Interviewer: The target is UPF0147 protein PF0239 from Pyrococcus furiosus: MIVEVVVMTNIEERINQIIQVLREQVVQDTAVPRNIRRAAEQAIEALQNKEKEPAVRAADAIAILEEISEDPNMPLHTRTIIWEVLGALEQIK

The starting antibody Fv is: VH: QVQLVQSGAEVKKPGASVKVSCKAFGYTFTKYAIHWVRQAPGQGLEWVGWIYMGDNLTNYAQKFQGRVTMTRDTSISTAYMELSRLRSDDTAVYYCARTGLKYRHRFIWGQGTMVTVSS VL: DIQMTQSPSSVSASVGDRVTIACRASESTIGLLNWYQQRPGKAPQLLIYADSNLQSGVPSRFSGSGSGTDFTLTINSLQPEDFATYYCQQLPRGVLTFGGGTKLEIK

Folding the sequences together gives this model.
Amino acid sequence: MIVEVVVMTNIEERINQIIQVLREQVVQDTAVPRNIRRAAEQAIEALQNKEKEPAVRAADAIAILEEISEDPNMPLHTRTIIWEVLGALEQIK
Amino acid sequence: QVQLVQSGAEVKKPGASVKVSCKAFGYTFTKYAIHWVRQAPGQGLEWVGWIYMGDNLTNYAQKFQGRVTMTRDTSISTAYMELSRLRSDDTAVYYCARTGLKYRHRFIWGQGTMVTVSS
Amino acid sequence: DIQMTQSPSSVSASVGDRVTIACRASESTIGLLNWYQQRPGKAPQLLIYADSNLQSGVPSRFSGSGSGTDFTLTINSLQPEDFATYYCQQLPRGVLTFGGGTKLEIK
């Protein structure tokens, strides 16, 4: 169905945007502590697992990022990025 | 259930300070941020800043940097916003707002606190 | 700095009309867009969250659409209680950002 194909394309596009934010704003930021950068890498890997449905990929990424979301060593700008990413992931159903 | 209850209206003179409180109910206070937003009479909504309840980290809008202080008391689940060196153009309703029950896409708002600054 | 530009700033309409309100972000983000309704003397009330989802209890005559930088709130068959001010809102990088508002007045 054309509508279903368009919906799936929009969901994958949203996931790719989230991956790009995580890569550019967290993984590549050397001011971010290593454990937080590693969690972002793992979340990206979960989101890229095309063998799972988008909602499952999003749920896996949420679980990973929630574990570090309250880390006191997280820089302010990184914390707001992680919070924004978690909000966007929640909407992927 | 989830609710934010703010302190009552304040009348202040120019140069004074005001401290508005926002008491939270129905959720784990330390896992979220509280935003402060104000609205002057007949005007739009203006972000003042936020405070994270877990570690007291703050982020203030540049316009308010140096005049605003946001604090919290986790033992009573209460956030505070203090604005110093008040001017007449600080007259506004001040709202506290928390992100929704799930990650940040929905806000729960307090009822607002009218602060009037008059000479 | 992300800015949210609403248009129009005000609109006069009659009961039964269809009204559209636009919100434009100065750049695209993964941030989700909310719409609020504010009646005089009241706190803002969430209407639409995450671009297009209706908040519980909001009538189906309200709909949100758009993505990227361009978003629209539509009110079909305007009712007397819909005369209010409407705001769009995003939270880019933790900065709570509002449009300037659109005042919807009875004609």
């Amino acid at each position: 169905m054309i509508v279903e194909v368009v919906v799936m394309t929009n969901i994958e596009e949203r996931i790719n945007q989230i991956i790009q934010v995580l890569r550019e704003q967290v993984v590549q930021d050397t001011a971010v502590p290593r454990n937080i950068r590693r969690a972002a890498e793992q979340a990206i890997e979960a989101l890229q697992n095309k063998e799972k449905e988008p909602a499952v990929r999003a749920a896996d990424a949420i679980a990973i990022l929630e574990e570090i979301s309250e880390d006191p060593n997280m820089p302010l700008h990184t914390r707001t990025i992680i919070w924004e990413v978690l909000g966007a992931l929640e909407q992927i159903k | 259930q989830v609710q934010l209850v703010q302190s009552g209206a304040e009348v202040k003179k120019p140069g004074a300070s005001v401290k508005v409180s926002c008491k939270a109910f129905g959720y784990t206070f330390t896992k979220y941020a509280i935003h402060w937003v104000r609205q002057a009479p007949g005007q739009g909504l203006e972000w003042v800043g936020w405070i994270y309840m877990g570690d007291n980290l703050t982020n203030y809008a540049q316009k308010f940097q140096g005049r605003v202080t946001m604090t919290r008391d986790t033992s009573i689940s209460t956030a505070y916003m203090e604005l110093s060196r008040l001017r007449s153009d600080d007259t506004a309703v001040y709202y506290c707002a928390r992100t929704g029950l799930k990650y940040r896409h929905r806000f729960i708002w307090g009822q607002g606190t009218m602060v009037t600054v008059s000479s | 700095d992300i800015q949210m530009t609403q248009s129009p700033s005000s609109v006069s309409a009659s009961v039964g009309d269809r009204v559209t309100i636009a919100c434009r972000a100065s750049e695209s983000t993964i941030g989700l867009l909310n719409w609020y309704q504010q009646r005089p003397g009241k706190a803002p009330q969430l209407l639409i969250y995450a671009d297009s989802n209706l908040q519980s209890g909001v009538p189906s005559r309200f709909s949100g659409s758009g993505s990227g930088t361009d978003f629209t709130l539509t009110i079909n068959s305007l009712q007397p209680e819909d005369f209010a001010t409407y705001y769009c809102q995003q939270l880019p990088r933790g900065v709570l950002t509002f449009g300037g508002g659109t005042k919807l007045e009875i004609k």

Designer: All structures and binding outcomes here are computed, not measured.

Interviewer: Numbering sequentially along the binder's heavy (HC) and light (LC) chains, suppose it acquires HC Lys102Arg. Which way does binding move?

Designer: Probably nowhere; the prediction stays flat. In CDR-H3, lysine only grazes target Glu90, while arginine forms salt bridges with target Glu66 and Glu90. HC Asp55, however, now sits near the like-charged target Glu70, which may offset that. The baseline stays.

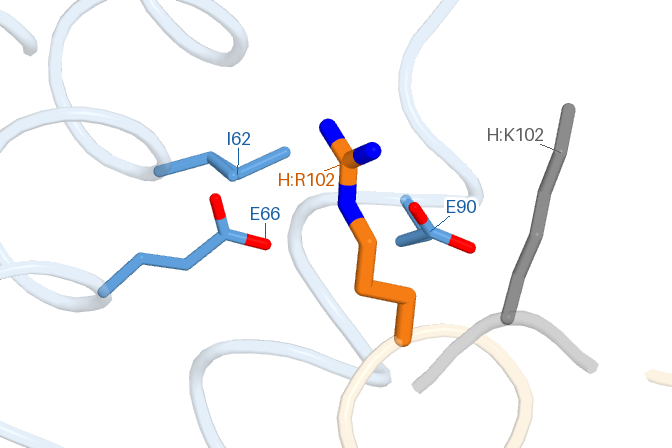
HC Lys102Arg, with the old side chain gray, the new one orange, and target Ile62, Glu66 and Glu90 blue. These views use one predicted model apiece and draw its polar contacts as dashes; a bond that most other predictions lack is treated as absent in the text.

Interviewer: What do HC Leu57Asp, HC Lys102His and LC Gly31Lys do to affinity?

Designer: They lower predicted affinity sharply and are dropped. HC Leu57 had rested against target Leu76 and Arg79, HC Lys102 had skimmed target Glu90, and the LC Gly31 backbone had hydrogen-bonded to target Glu84. A charge beside Leu76 could be costly, but this candidate has no reliable modelled placement to show why it suffers.

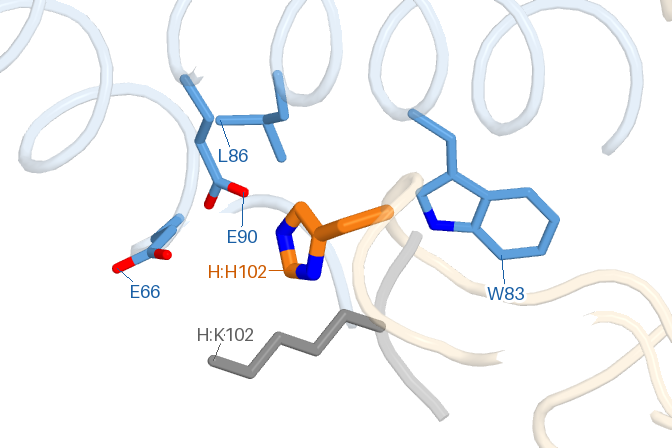
HC Lys102His with target Glu66, Trp83, Leu86 and Glu90, the old binder overlaid on the new pose.

Interviewer: Does HC Tyr103Gln strengthen the binder's hold?

Designer: Yes, predicted binding strengthens, and this becomes the baseline. The CDR-H3 tyrosine lay against target Leu86; glutamine instead makes a backbone hydrogen bond to target Glu90, and HC His105 settles onto target Gly87. A slimmer, polar residue may let the loop fit this helix better.

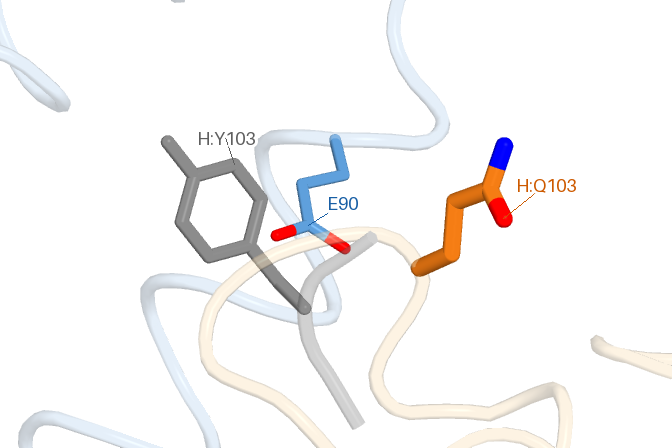
HC Tyr103Gln with target Glu90, the old binder overlaid on the new pose.

Interviewer: What happens to affinity when HC Asn59Val is introduced?

Designer: Computed affinity holds steady, so asparagine stays. Either residue at this CDR-H2 position touches target Leu76. HC Ala33 gains contact with target Trp83, but hydrogen bonds to target Glu70 and Glu90 disappear, plausibly an even trade.

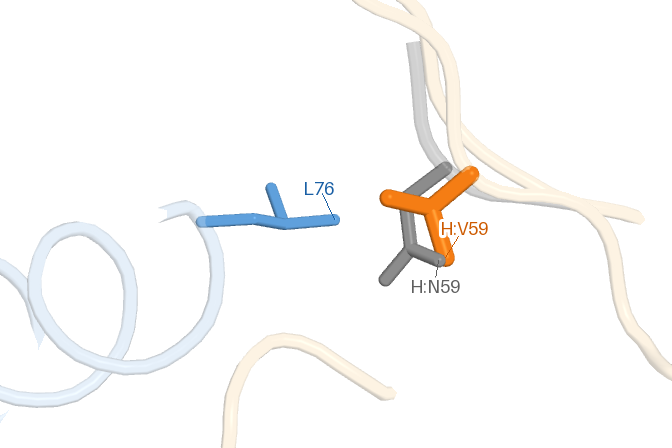
HC Asn59Val with target Leu76.

Interviewer: How do HC Lys31Asn and HC His105Asn change affinity?

Designer: They are predicted to lower it greatly, so neither is kept. HC position 31 loses its faint touch on target Glu70, and HC Asn105 hardly reaches target Gly87, where histidine nestled. Elsewhere, HC Trp50 leaves target Trp83 and HC Tyr52 lets go of Glu70. That wider disturbance may explain the size of the drop.

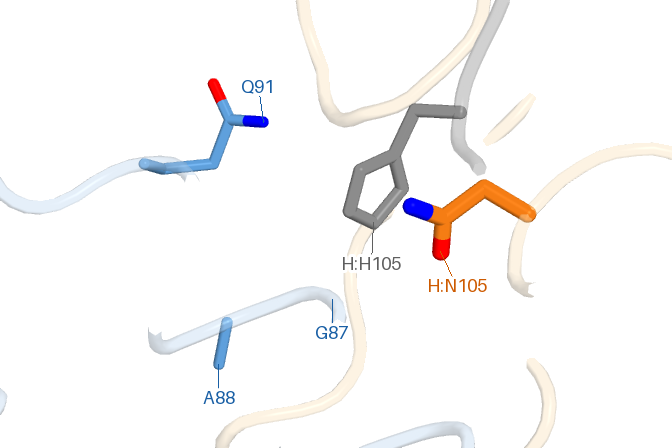
HC His105Asn with target Gly87, Ala88 and Gln91.

Interviewer: Pick the word for binding with HC Trp50Phe, LC Ile30Tyr and LC Leu32Glu: stronger or weaker?

Designer: Far weaker, as modelled, and the baseline stands. HC Trp50 had covered target Leu76 and Trp83, and LC Leu32 target Arg14 and Gln91. LC Ile30 had fitted among target Gln17, Ile18, Val21, Glu84, Val85 and Ala88. Tyrosine may be too bulky for that largely hydrophobic patch, but no dependable pose emerges to single out any replacement.

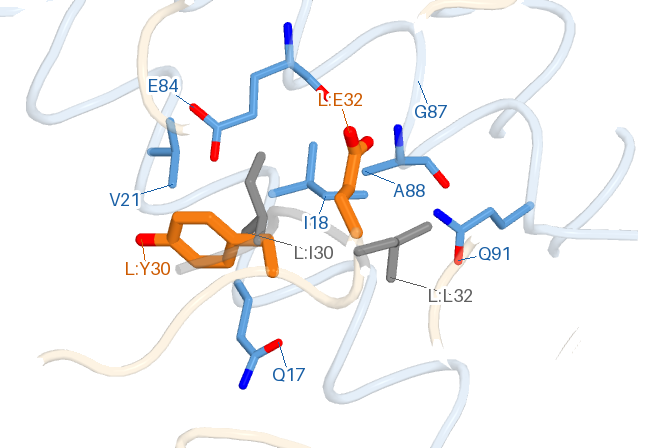
LC Ile30Tyr and LC Leu32Glu with target Gln17, Ile18, Val21, Glu84, Gly87, Ala88 and Gln91.

Interviewer: If the baseline acquires HC Ala33Val and HC Lys102Arg, where does binding go?

Designer: Upward, the prediction says, and both carry forward. In CDR-H1, alanine had no stable contact, whereas the larger valine reaches target Trp83. Arginine turns lysine's glancing contacts with target Glu66 and Glu90 into salt bridges and lies against target Ile62. Arginine alone made no difference earlier, hinting that valine matters, but that baseline differed and valine is never tried alone.

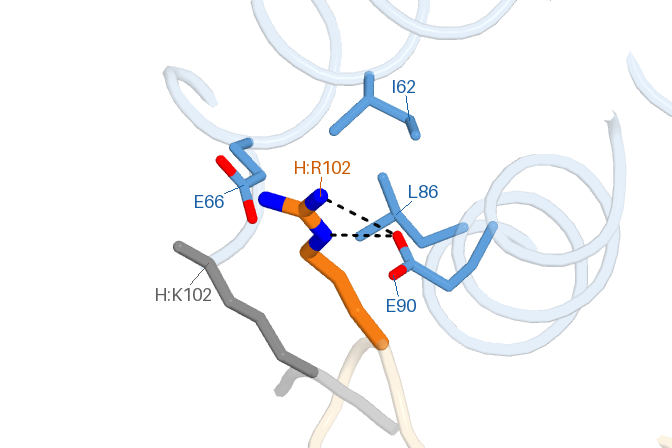
HC Lys102Arg with target Ile62, Glu66, Leu86 and Glu90.

Interviewer: What do HC Arg102Thr and LC Gly94His do to affinity?

Designer: They lower computed affinity and are discarded. In CDR-L3, histidine meets target Thr80 and Trp83, where glycine merely brushed Thr80. But short, neutral threonine gives up the salt bridges to target Glu66 and Glu90 and the contact with Ile62. That loss may dominate, even though HC Arg104 now pairs with Glu90.

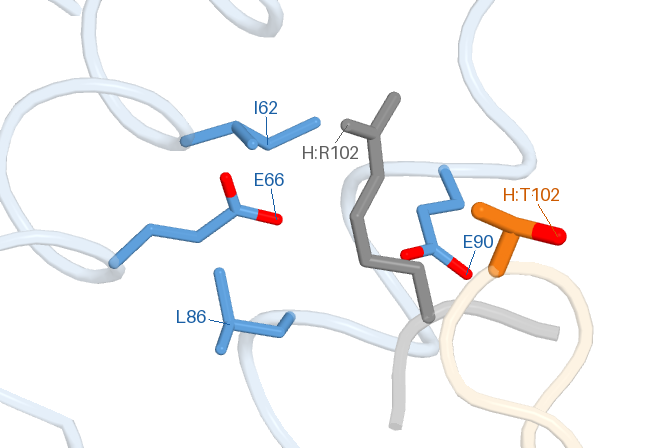
HC Arg102Thr with target Ile62, Glu66, Leu86 and Glu90.

Interviewer: Do HC Tyr52Asp and HC Asp55Trp strengthen binding?

Designer: No, modelled binding gets much weaker, so the baseline holds. HC Tyr52 had hydrogen-bonded to target Glu70 and leaned on target Trp83. Aspartate there takes over HC Asp55's salt bridge to target Arg79, but puts negative charge beside Glu70. The new tryptophan hydrogen-bonds to Glu70 and touches target Pro72, yet HC Trp50 and HC Leu101 both leave Trp83. Repulsion and a less enclosed Trp83 probably outweigh the gains.

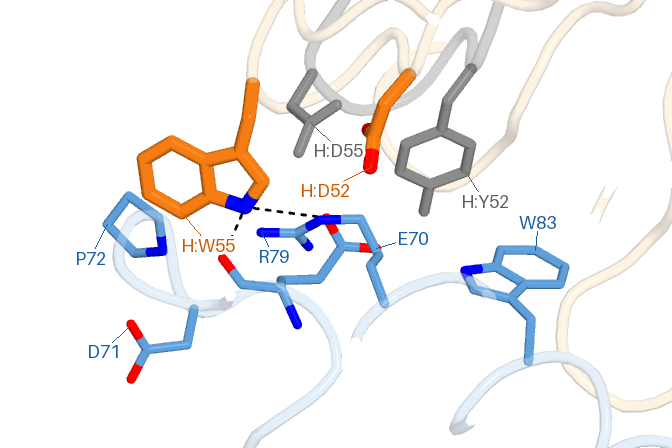
HC Tyr52Asp and HC Asp55Trp with target Glu70, Asp71, Pro72, Arg79 and Trp83.

Interviewer: What happens with HC Met53Phe and HC Asp55Val?

Designer: Predicted affinity holds steady, and neither is adopted. HC position 53 makes no lasting contact either way. Valine surrenders the salt bridge to target Arg79 but lies against target Glu70 and forms a backbone hydrogen bond with it. LC Asp51 also pairs with target Arg14, so the changes may cancel.

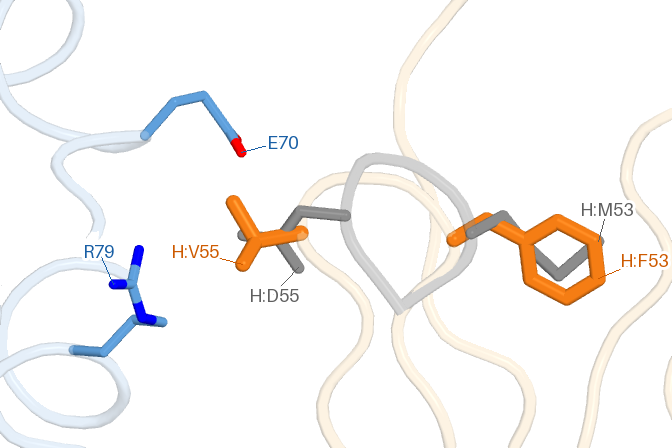
HC Asp55Val and HC Met53Phe with target Glu70 and Arg79.

Interviewer: How does LC Gly31Ser change affinity?

Designer: Expected affinity is about unchanged, so glycine stays. Both residues only skim target Glu84. LC Ser28 gains a hydrogen bond to target Gln17, perhaps balanced by lost HC packing against target Ile62, Leu76 and Trp83.

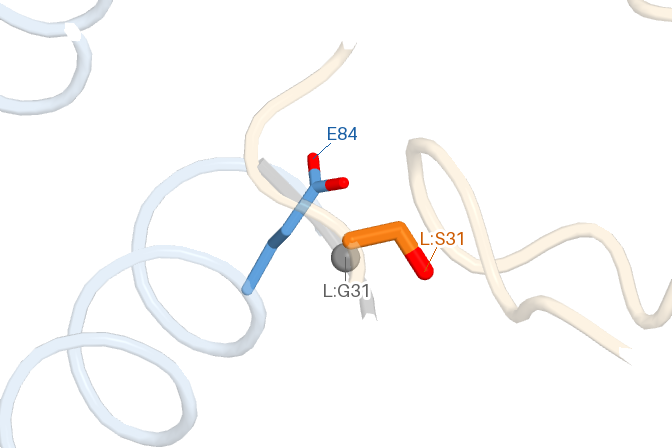
LC Gly31Ser with target Glu84.

Interviewer: Stronger or weaker with HC Arg104Leu and LC Leu32Trp?

Designer: Weaker in the prediction, and the candidate is set aside. HC Leu104 keeps arginine's contact with target Trp83 but loses target Gly87. LC Trp32 spreads beyond target Gln91 to Arg14 and Ala88, and new polar contacts form nearby. The contacts don't readily explain the decline, though removing positive charge near an acidic surface might contribute.

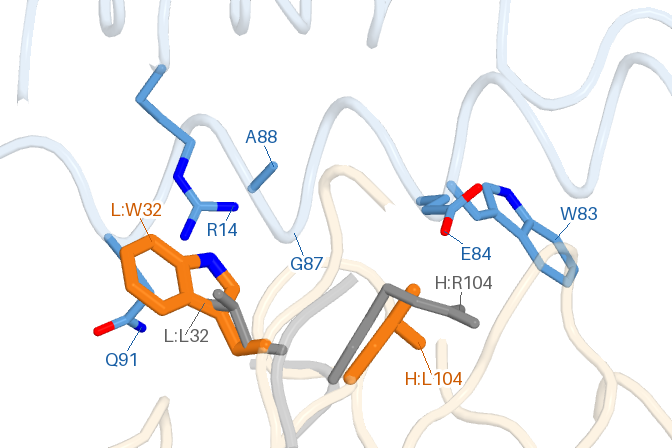
LC Leu32Trp and HC Arg104Leu with target Arg14, Trp83, Glu84, Gly87, Ala88 and Gln91.

Interviewer: Suppose the baseline takes HC Thr99Gln, LC Gly31Ala and LC Leu91Asp. Which way does binding move?

Designer: Modelled binding stays flat, so none is retained. HC position 99 has no consistent contact before or after. LC Ala31 turns a slight touch on target Glu84 into a backbone hydrogen bond, while LC Asp91 loses leucine's marginal contact there. LC Arg93 gains a salt bridge to Glu84, possibly offset by HC Asp55 nearing target Glu70.

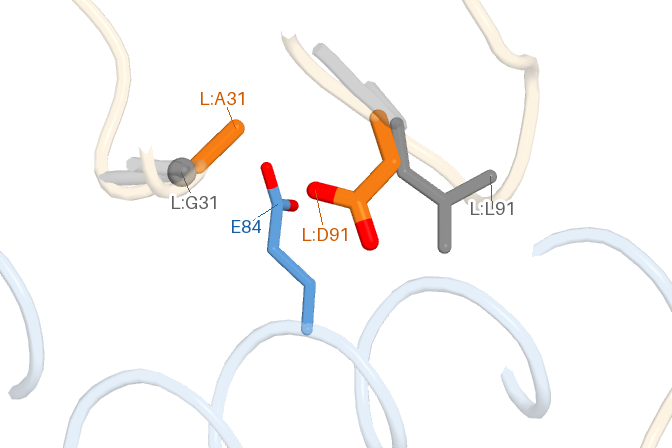
LC Gly31Ala and LC Leu91Asp with target Glu84.

Interviewer: What do HC Phe29Ser, HC Asn56Gly and LC Gly31Ala do to affinity?

Designer: They raise predicted affinity slightly, making this the baseline. Neither HC position engages the target steadily, before or after. LC Ala31 grazes target Glu84, as glycine did, and also target Arg14, while LC Ile30 loses target Ala88. These contacts don't account for the small gain.

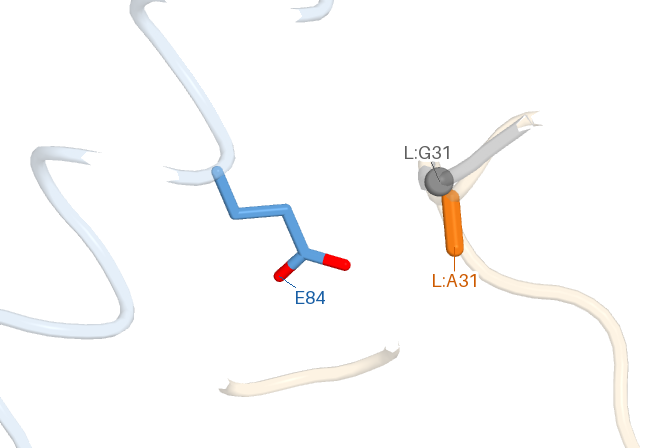
LC Gly31Ala with target Glu84.

Interviewer: Which candidate is best overall?

Designer: That one, predicted to bind far better than the start. It carries HC Phe29Ser, Ala33Val, Asn56Gly, Lys102Arg and Tyr103Gln, plus LC Gly31Ala: VH: QVQLVQSGAEVKKPGASVKVSCKAFGYTSTKYVIHWVRQAPGQGLEWVGWIYMGDGLTNYAQKFQGRVTMTRDTSISTAYMELSRLRSDDTAVYYCARTGLRQRHRFIWGQGTMVTVSS VL: DIQMTQSPSSVSASVGDRVTIACRASESTIALLNWYQQRPGKAPQLLIYADSNLQSGVPSRFSGSGSGTDFTLTINSLQPEDFATYYCQQLPRGVLTFGGGTKLEIK

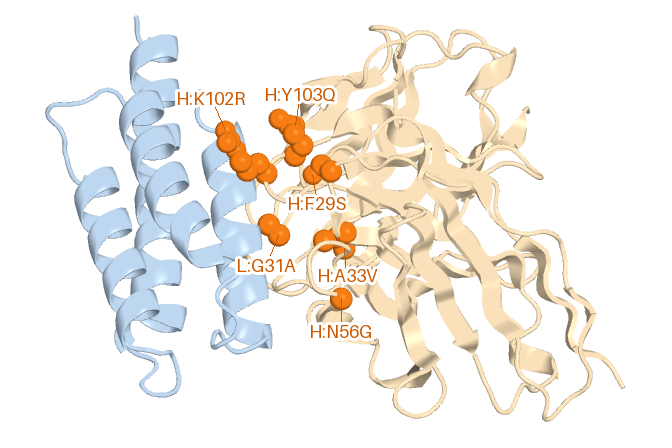
The final complex, with the target pale blue, the binder pale orange, and side chains that differ from the start as orange spheres.

Interviewer: So what does this target want from a binder?

Designer: The predictions favor enclosing target Trp83 with aromatic and aliphatic side chains: HC Val33, Trp50, Tyr52 and Leu101, joined by HC Arg104. Next door, hydrophobic HC Leu57 covers target Leu76. The acidic target Glu66 and Glu90 suit a long, positive HC Arg102, with polar HC Gln103 hydrogen-bonding to Glu90.

On the light chain, they favor keeping aliphatic LC Ile30 against target Ile18, Val21 and Val85, LC Leu32 against target Gln91, and the LC Arg93 backbone bonded to target Thr80 and Glu84. HC position 59 tolerates valine, and LC position 31 accepts small residues.

The warnings come from combined replacements, so they are tentative: avoid acidic residues at HC 52 and 57, extra bulk at LC 30 and 32, and losing HC Arg102, Arg104 or His105.